Scientist: The target is a Secretion system C-terminal sorting domain-containing protein from Sphingobacterium: MASSFPFSSTTHQYRISSVSKIDPIKDEKIITNVKVFYNPVAEQITMTFKLSKQNNVTIKVMDALGNEVLNLMNGSLEAGIQSLSFEANGKVTTGVYFVRVSSNAETVVKRISVR

The starting nanobody, numbered sequentially along its chain, is: QVQLVESGGGMVQPGGSLRLSCAASGFSKNVLLLSWVRRAPGKGPEWVSDIFLDDGEIYYADSVKGRFTISRDNAKNTLYLQMNSLKPEDTALYYCVKLDAVGPGTKFSWGQGTQVTVSS

The two are predicted to dock like this:
């Protein structure tokens, strides 16, 4: 694999200095394929996503006004496909909520509807 | 310093159509979500439609599904809501809403709203 694909990104995060072995030089995403579901029978928030590398991940739930209502996770996860379930424990009522998944400077938001 | 300006509201008869626009000073790479939210008289906010910027997924409230279409034009930094088959129940102040990543957190920005009135 030739190193003719220069790694170039914004200055705020991507000088993580594993040597420039990244094949495609596009905006490399750490978090992809995020799906989130609310299981009302189990009262659980279930989610899947892919991490491209080991990293710290924060997962929170916001209400429709932007207030944080749950902090589901803050910890390190290995690279690969993630499958996680979290108890809501009666902390969410009927309504629209947003789940925020963050790692470093990257954030993905998805909507769930609680019935 | 983000500024969202809605336009395209007005009075229309039942069954009519309107196209709402929301001009932004710029869509940064930090935008996570673009939405239309409406507030009918005496009611709380209703999240009508969303575009999630990570994959382009779109959602509609059941009350508008099949009648409203959300879209955007990145070249013009503009979000749209095409509203067809309008009903009196659609009468509301319609807000353009943007969610941005800001460091480790997020921030909602709201426009001033554009009034839609559906009556005969």
């Amino acid at each position: 694999m030739a190193s003719s694909f220069p790694f170039s990104s914004t200055t705020h995060q991507y000088r993580i200095s594993s040597v420039s072995k990244i094949d495609p030089i596009k905006d490399e995403k750490i978090i992809t394929n995020v799906k989130v579901f609310y299981n009302p029978v189990a009262e659980q928030i279930t989610m899947t996503f892919k991490l491209s590398k080991q990293n710290n991940v924060t997962i929170k739930v916001m209400d429709a006004l932007g207030n944080e209502v749950l902090n589901l996770m803050n910890g390190s996860l290995e690279a690969g496909i993630q499958s996680l379930s979290f108890e809501a424990n009666g902390k969410v009522t009927t309504g629209v909520y947003f789940v925020r998944v963050s790692s470093n400077a990257e954030t993905v938001v998805k909507r769930i509807s609680v019935r | 310093q983000v500024q969202l300006v809605e336009s395209g509201g007005g009075m229309v008869q039942p069954g009519g159509s309107l196209r709402l626009s929301c001009a932004a000073s710029g869509f940064s790479k930090n935008v996570l979500l673009l939405s239309w939210v409406r507030r009918a008289p005496g009611k709380g906010p209703e999240w009508v439609s969303d575009i999630f910027l990570d994959d382009g997924e779109i959602y509609y409230a059941d009350s508008v599904k099949g009648r409203f279409t959300i879209s955007r034009d990145n070249a013009k930094n503009t979000l749209y809501l095409q509203m067809n088959s309008l009903k009196p129940e659609d009468t509301a102040l319609y807000y353009c809403v943007k969610l941005d990543a800001v460091g480790p957190g997020t921030k909602f920005s709201w426009g001033q709203g554009t009034q839609v009135t559906v009556s005969s």

Colleague: All structures and binding outcomes here are computed from modelled interfaces rather than measured.

Scientist: The first candidate is p.Asp50Glu + p.Thr106Tyr + p.Phe108Val. In the binder, Asp50 forms a salt bridge with target Arg111, Thr106 hydrogen-bonds to target Arg100, and Phe108 rests against target Leu65, Gly66 and Phe98. Could these changes boost predicted affinity?

Colleague: No, they are expected to reduce it sharply. The model cannot place this binder reliably, so there are no new contacts to read, and no single change can take the blame.

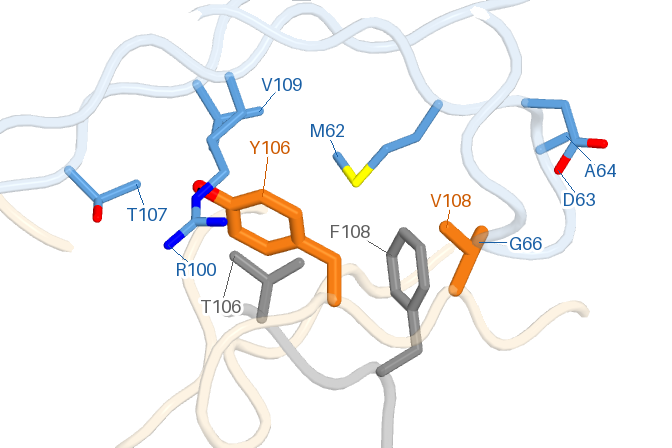
Binder changes p.Thr106Tyr + p.Phe108Val near target Ala64, Gly66 and Arg100, with old side chains gray, new ones orange and target residues blue. These views use one predicted model apiece and draw its polar contacts as dashes; the text counts only contacts that most of the models share.

Scientist: Binder Phe52, in CDR2, lies against target Phe98, Val109, Lys110 and Arg111. Is p.Phe52Pro likely to make the binder stickier?

Colleague: No, it is predicted to be less sticky, with no dependable bound arrangement. Proline removes a broad aromatic surface and constrains the backbone, and either could spoil the fit against the target's strands.

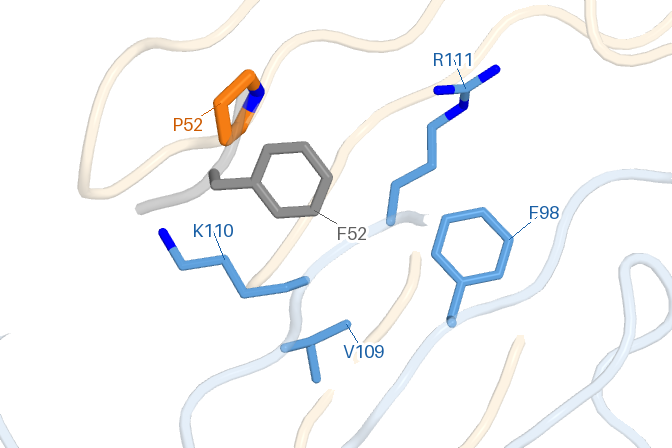
Binder change p.Phe52Pro beside target Phe98, Val109, Lys110 and Arg111.

Scientist: What is the net effect of p.Phe108Leu alone, replacing the CDR3 ring that meets target Leu65, Gly66 and Phe98?

Colleague: A large predicted loss in binding, and the binder's placement becomes uncertain. Leucine is also hydrophobic, which suggests that the ring's size and flat shape matter here.

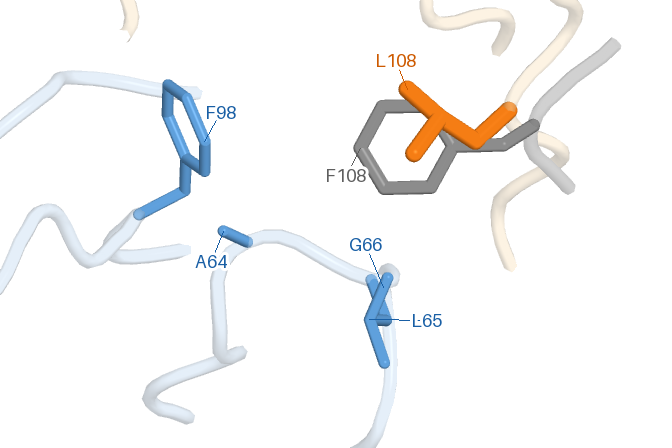
Binder change p.Phe108Leu near target Ala64, Leu65, Gly66 and Phe98.

Scientist: Binder Gly56, in CDR2, has no consistent contact with the target. Could p.Gly56Asp strengthen modelled binding?

Colleague: Yes, it is predicted to, and this candidate becomes the parent sequence. Asp56 makes no lasting contact either, though binder Trp47 now reaches target Val96. The contacts offer no direct explanation; perhaps replacing a flexible glycine steadies the loop.

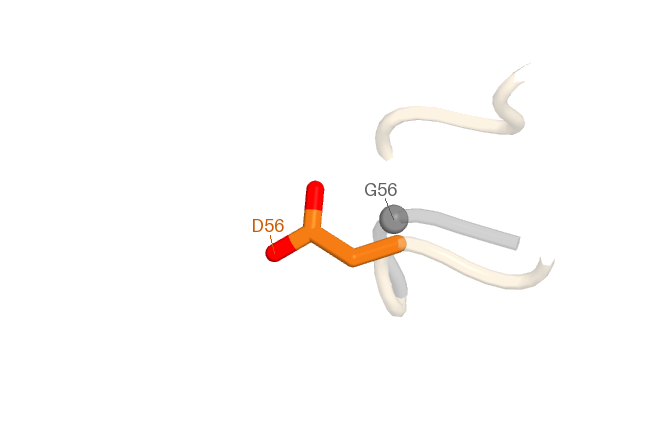
Binder change p.Gly56Asp, with no target residue close enough to draw.

Scientist: Next is p.Leu32Phe + p.Asp54Tyr + p.Phe108Glu. Binder Leu32 touches target Thr107 and Val109. Binder Asp54 pairs with target Lys110, touches Val108 and makes a backbone hydrogen bond to Lys29, while binder Phe108 covers the patch around target Leu65. Is this likely to be stickier?

Colleague: No, it is expected to be far less sticky, and no convincing complex emerges. Losing a salt bridge and putting charge against a hydrophobic patch are both plausible costs, but they cannot be separated.

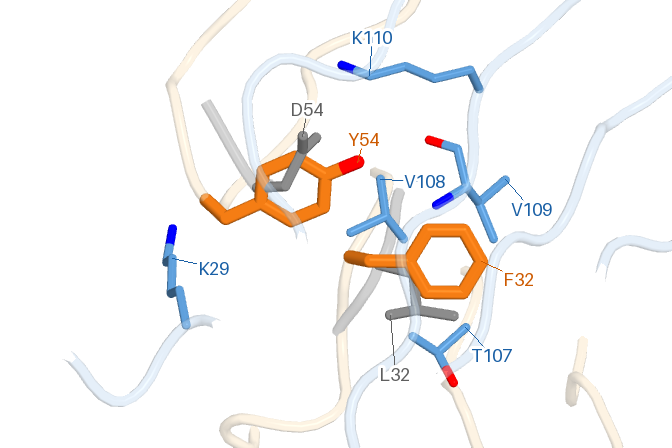
Binder changes p.Leu32Phe + p.Asp54Tyr, laid onto the earlier pose, near target Lys29, Thr107, Val109 and Lys110.

Scientist: Binder Leu33, in CDR1, leans on target Phe98. What is the net effect of p.Leu33Thr?

Colleague: A large loss in modelled binding, with the binder's placement unresolved. Threonine is shorter, more polar and branched close to the backbone, so it may fit this spot poorly.

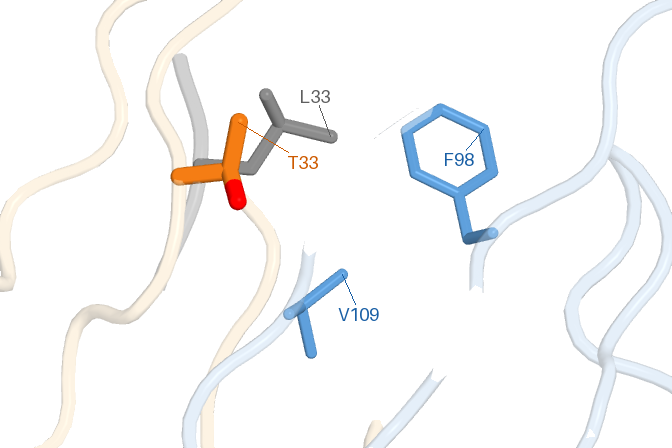
Binder change p.Leu33Thr beside target Phe98 and Val109.

Scientist: Could p.Leu33Asp + p.Gly105Ala + p.Phe108Ile raise computed affinity? Binder Leu33 and Phe108 share target Phe98, and binder Gly105 only grazes target Arg100.

Colleague: No, the predicted affinity is lower. Binder Asp33 just brushes target Phe98 and Val109, while binder Ile108 sits against target Ala64, Leu65 and Phe98. Binder Ala105 and Gly103 gain backbone hydrogen bonds to target Arg100, but binder Trp47 loses target Ala64. The new bonds may only partly offset poorer hydrophobic packing.

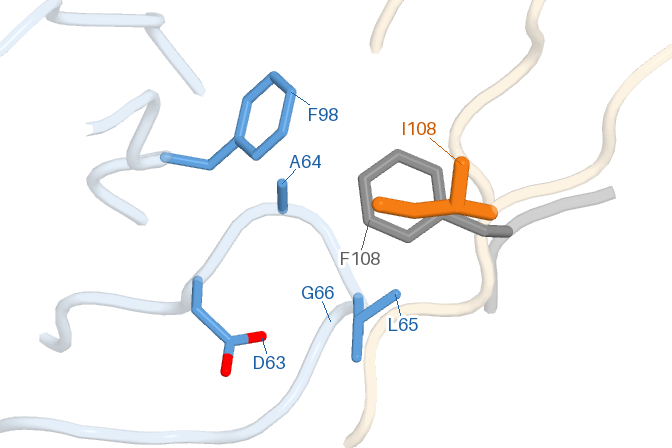
Binder change p.Phe108Ile near target Ala64, Leu65 and Phe98.

Scientist: Binder Asp54 engages target Lys29, Val108 and Lys110. Is p.Asp54Glu, which keeps the charge, likely to make it stickier?

Colleague: No, it is modelled as less sticky. Glu54 retains the Val108 contact and Lys110 salt bridge, but hydrogen-bonds to the backbone of target Asn33 and gives up the Lys29 bond. Binder Trp47 also loses target Val96. The extra length may nudge the binder out of position.

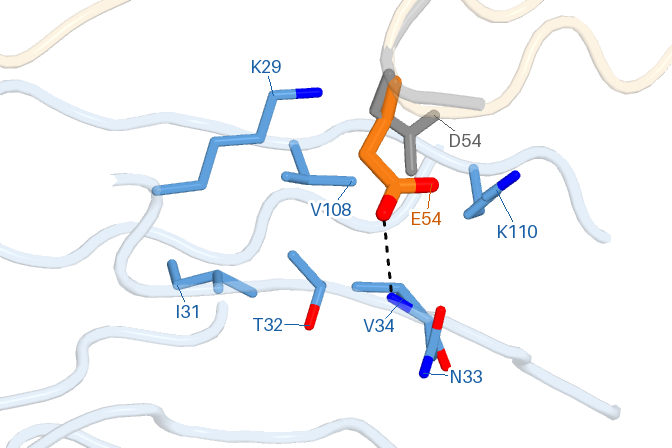
Binder change p.Asp54Glu among target Lys29, Asn33, Val108 and Lys110.

Scientist: What is the net effect of p.Lys29Phe + p.Asn30Ser + p.Glu57Asp? The binder's own Lys29 and Asn30 have no regular target partners, while its Glu57 pairs with target Lys110.

Colleague: A predicted net loss. None of the new residues holds on to the target, so that salt bridge disappears, and binder Phe52 slips off target Val109. Either loss could contribute.

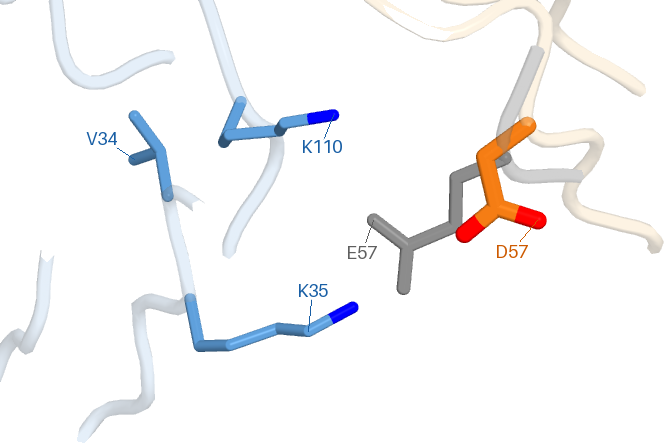
Binder change p.Glu57Asp near target Val34, Lys35 and Lys110.

Scientist: Could p.Leu33Ser + p.Glu57Asp + p.Pro104Gly boost predicted binding? Binder Leu33 meets target Phe98, binder Glu57 pairs with target Lys110, and binder Pro104 has no stable contact.

Colleague: Yes, it is expected to, and all three changes enter the parent sequence. Ser33 lets go of the target, Asp57 keeps the salt bridge this time, and Gly104 skims target Arg100. Binder Thr106 trades its hydrogen bond to that arginine for packing against target Met62. Glycine might let CDR3 settle differently, but no change is isolated as the cause.

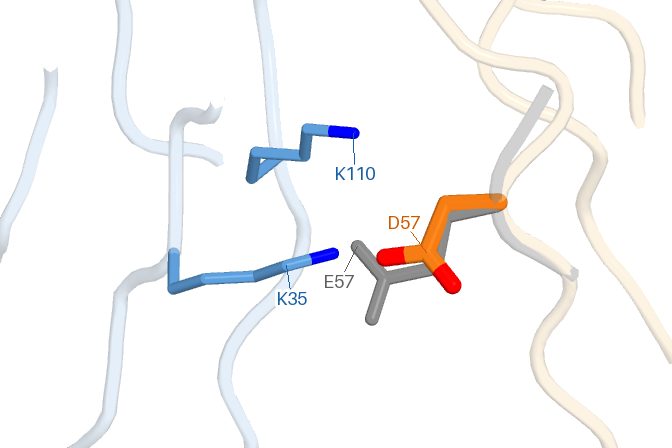
Binder change p.Glu57Asp near target Lys35 and Lys110, with the old binder laid onto the new pose.

Scientist: Binder Ala101, in CDR3, makes no persistent target contact. Is p.Ala101Val likely to add stickiness?

Colleague: No, the binder is predicted to be much less sticky, and its position is unclear. Contacts do not explain this; a branched side chain may disturb the loop's shape.

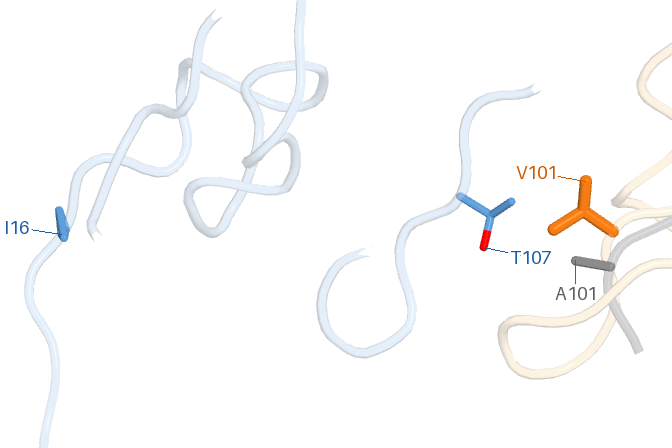
Binder change p.Ala101Val near target Ile16 and Thr107.

Scientist: Its neighbour Val102 also lacks a steady partner. What is the net effect of p.Val102Met?

Colleague: Essentially none on predicted binding, so the parent sequence stays. Met102 remains unengaged, which may explain the tolerance. Binder Gly104 gains a backbone hydrogen bond to target Arg100, while binder Asp54 loses its bond to target Lys29.

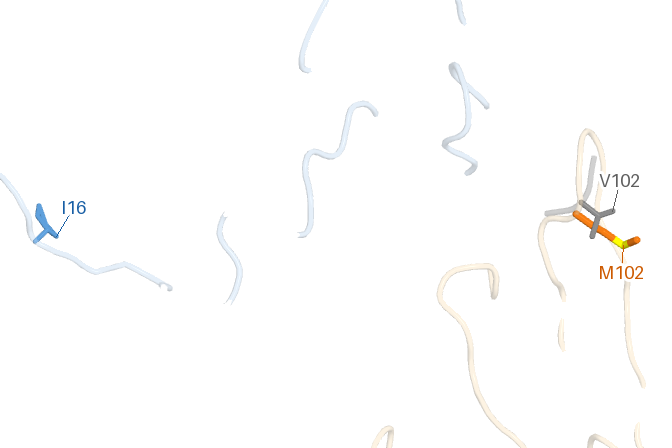
Binder change p.Val102Met near target Ile16.

Scientist: Could p.Phe52Gly improve modelled affinity? The binder's ring currently spans target Phe98, Val109, Lys110 and Arg111.

Colleague: No, predicted affinity falls steeply, and the model finds no trustworthy fit. With no side chain, glycine probably leaves a gap in the middle of the interface.

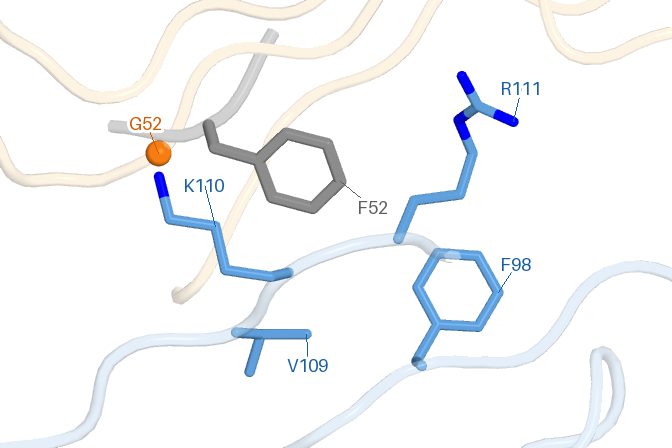
Binder change p.Phe52Gly beside target Phe98, Val109, Lys110 and Arg111.

Scientist: Binder Ser33 has no sustained contact with the target. Is p.Ser33Met likely to make the binder stickier?

Colleague: Yes, it is expected to be stickier, and this becomes the parent sequence. Met33 reaches target Phe98, and binder Thr106 recovers its hydrogen bond to target Arg100 while leaving Met62. Binder Phe52 loses target Phe98, and binder Asp57 loses its salt bridge. A long, flexible, nonpolar side chain seems to suit the target's ring well enough to outweigh those losses.

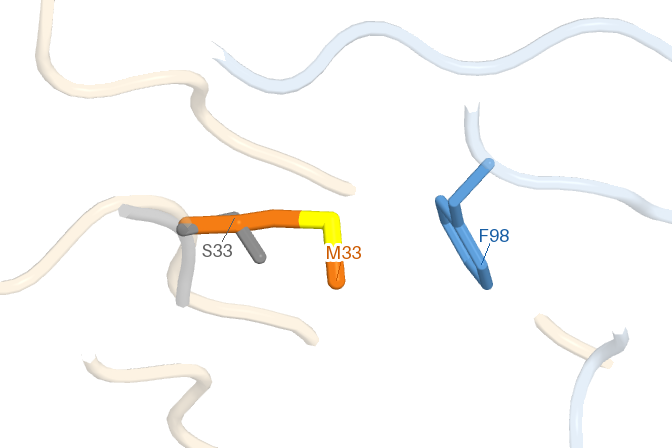
Binder change p.Ser33Met beside target Phe98.

Scientist: Consider p.Leu32Asn + p.Asp55Asn + p.Ala101Met. Binder Leu32 rests on target Thr107 and Val109, binder Asp55 pairs with target Lys110, and binder Ala101 now grazes target Thr107. What is the net effect?

Colleague: A large computed loss, without a reliable complex to inspect. Weaker hydrophobic contact, a missing negative charge and crowding in CDR3 could each play a part.

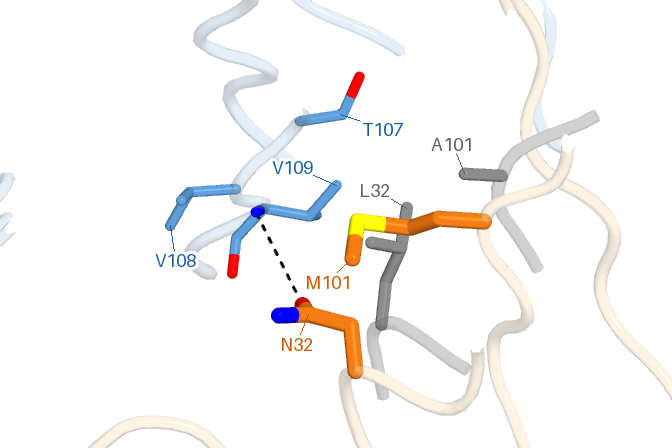
Binder changes p.Leu32Asn + p.Ala101Met near target Thr107, Val108 and Val109.

Scientist: Binder Phe52 now lies along target Val109, Lys110 and Arg111. Could p.Phe52Glu boost modelled binding?

Colleague: No, it is predicted to reduce binding. Glu52 contacts target Lys110, forms a salt bridge with it and hydrogen-bonds to the backbone of target Arg111, while binder Met33 picks up target Val109. These additions apparently cannot replace the ring's broad packing.

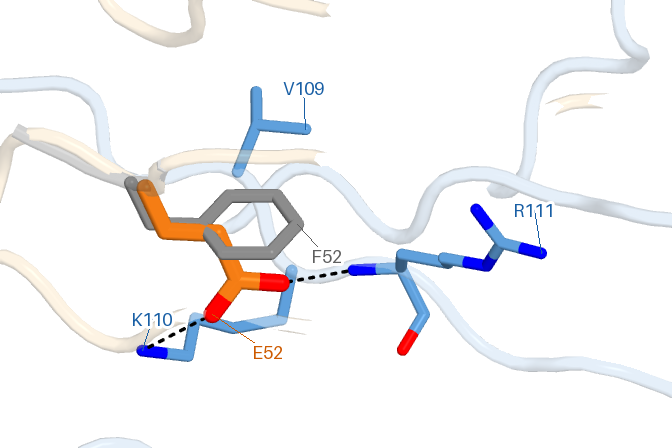
Binder change p.Phe52Glu beside target Val109, Lys110 and Arg111.

Scientist: Is p.Phe108Tyr likely to make the binder stickier? It adds a hydroxyl to the ring touching target Leu65, Gly66 and Phe98.

Colleague: No, it is computed to be far less sticky. Tyr108 keeps target Leu65 and Gly66 but loses Phe98, and binder Thr106 loses its hydrogen bond to target Arg100. The polar hydroxyl may be hard to accommodate, displacing the ring.

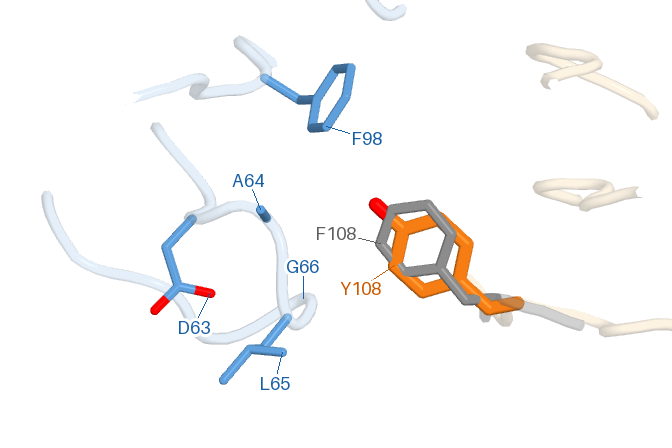
Binder change p.Phe108Tyr near target Leu65, Gly66 and Phe98.

Scientist: What is the net effect of p.Asp55Gly + p.Asp57Tyr + p.Tyr59Leu? Binder Asp55 pairs with target Lys110, binder Asp57 lightly contacts target Lys35 and Lys110, and binder Tyr59 lies against target Arg111.

Colleague: A heavy predicted loss, with no clear binding geometry. Removing two acids and the ring at position 59 probably makes a poorer match for this positively charged surface, though each change's share is unknown.

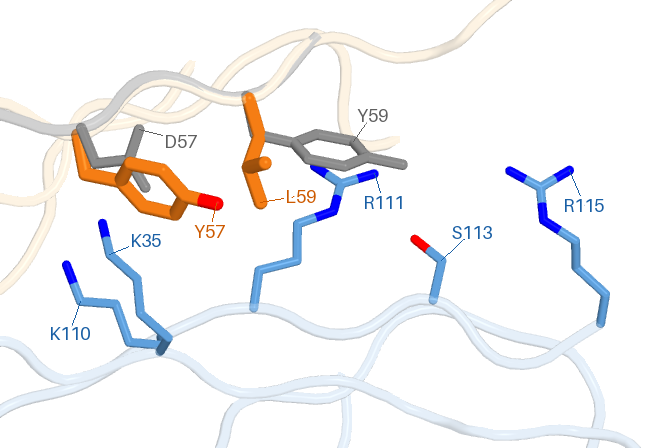
Binder changes p.Asp57Tyr + p.Tyr59Leu, laid onto the earlier pose, near target Lys35, Lys110 and Arg111.

Scientist: Could p.Asp55Tyr + p.Tyr59Phe + p.Phe108Arg increase predicted affinity? The old binder residues meet target Lys110, Arg111 and the patch around Leu65, respectively.

Colleague: No, it is expected to drop greatly, and the bound structure is too uncertain to interpret. Plausibly, a salt bridge is lost while a charged arginine faces a nonpolar surface.

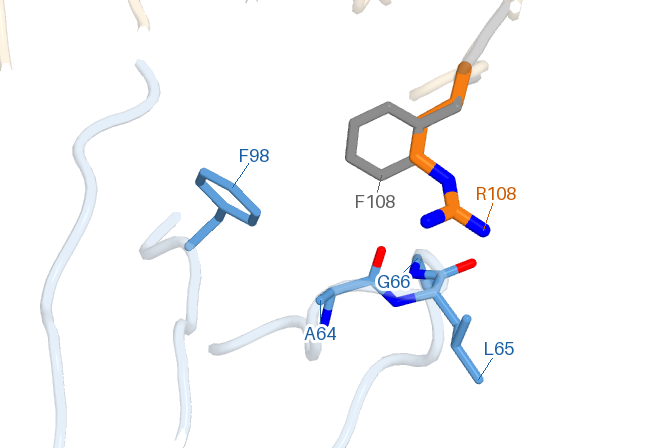
Binder change p.Phe108Arg, laid onto the earlier pose, near target Ala64, Leu65, Gly66 and Phe98.

Scientist: Which candidate ranks highest overall?

Colleague: The one carrying p.Leu33Met + p.Gly56Asp + p.Glu57Asp + p.Pro104Gly relative to the start. Its predicted binding is far better than the starting design's, with moderate confidence in the modelled interface. Its sequence is: QVQLVESGGGMVQPGGSLRLSCAASGFSKNVLMLSWVRRAPGKGPEWVSDIFLDDDDIYYADSVKGRFTISRDNAKNTLYLQMNSLKPEDTALYYCVKLDAVGGGTKFSWGQGTQVTVSS

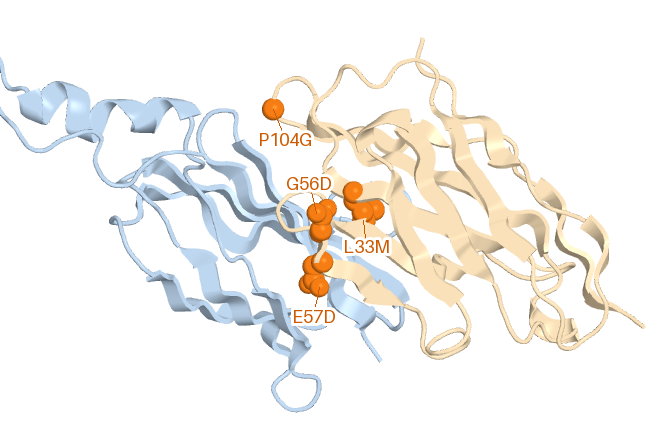
The whole final complex, with the target pale blue, the binder pale orange and side chains that differ from the start as orange spheres.

Scientist: So what does this target want from a binder?

Colleague: The predictions favor close hydrophobic packing around target Phe98 and the nearby Ala64 to Gly66 loop, supplied by binder Phe108, Trp47 and Met33. Position 108 prefers phenylalanine even over leucine or tyrosine. At 33, methionine beats serine and leucine beats threonine, although serine is tolerated in one improved combination. Along the target strand from Thr107 to Arg111, binder Phe52 does better than proline, glycine or glutamate, with binder Leu32, Tyr59 and Leu99 adding further packing.

They also favor acids facing the target's positive charges: binder Asp50 with target Arg111, binder Asp54 and Asp55 with target Lys110, and binder Asp62 with target Arg115. Binder Thr106 adds a hydrogen bond to target Arg100, and binder Asp56 is favored despite having no steady contact. On these predictions, avoid lengthening the acid at binder position 54, stripping negative charge from CDR2, enlarging Ala101, or replacing the phenylalanines at 52 and 108.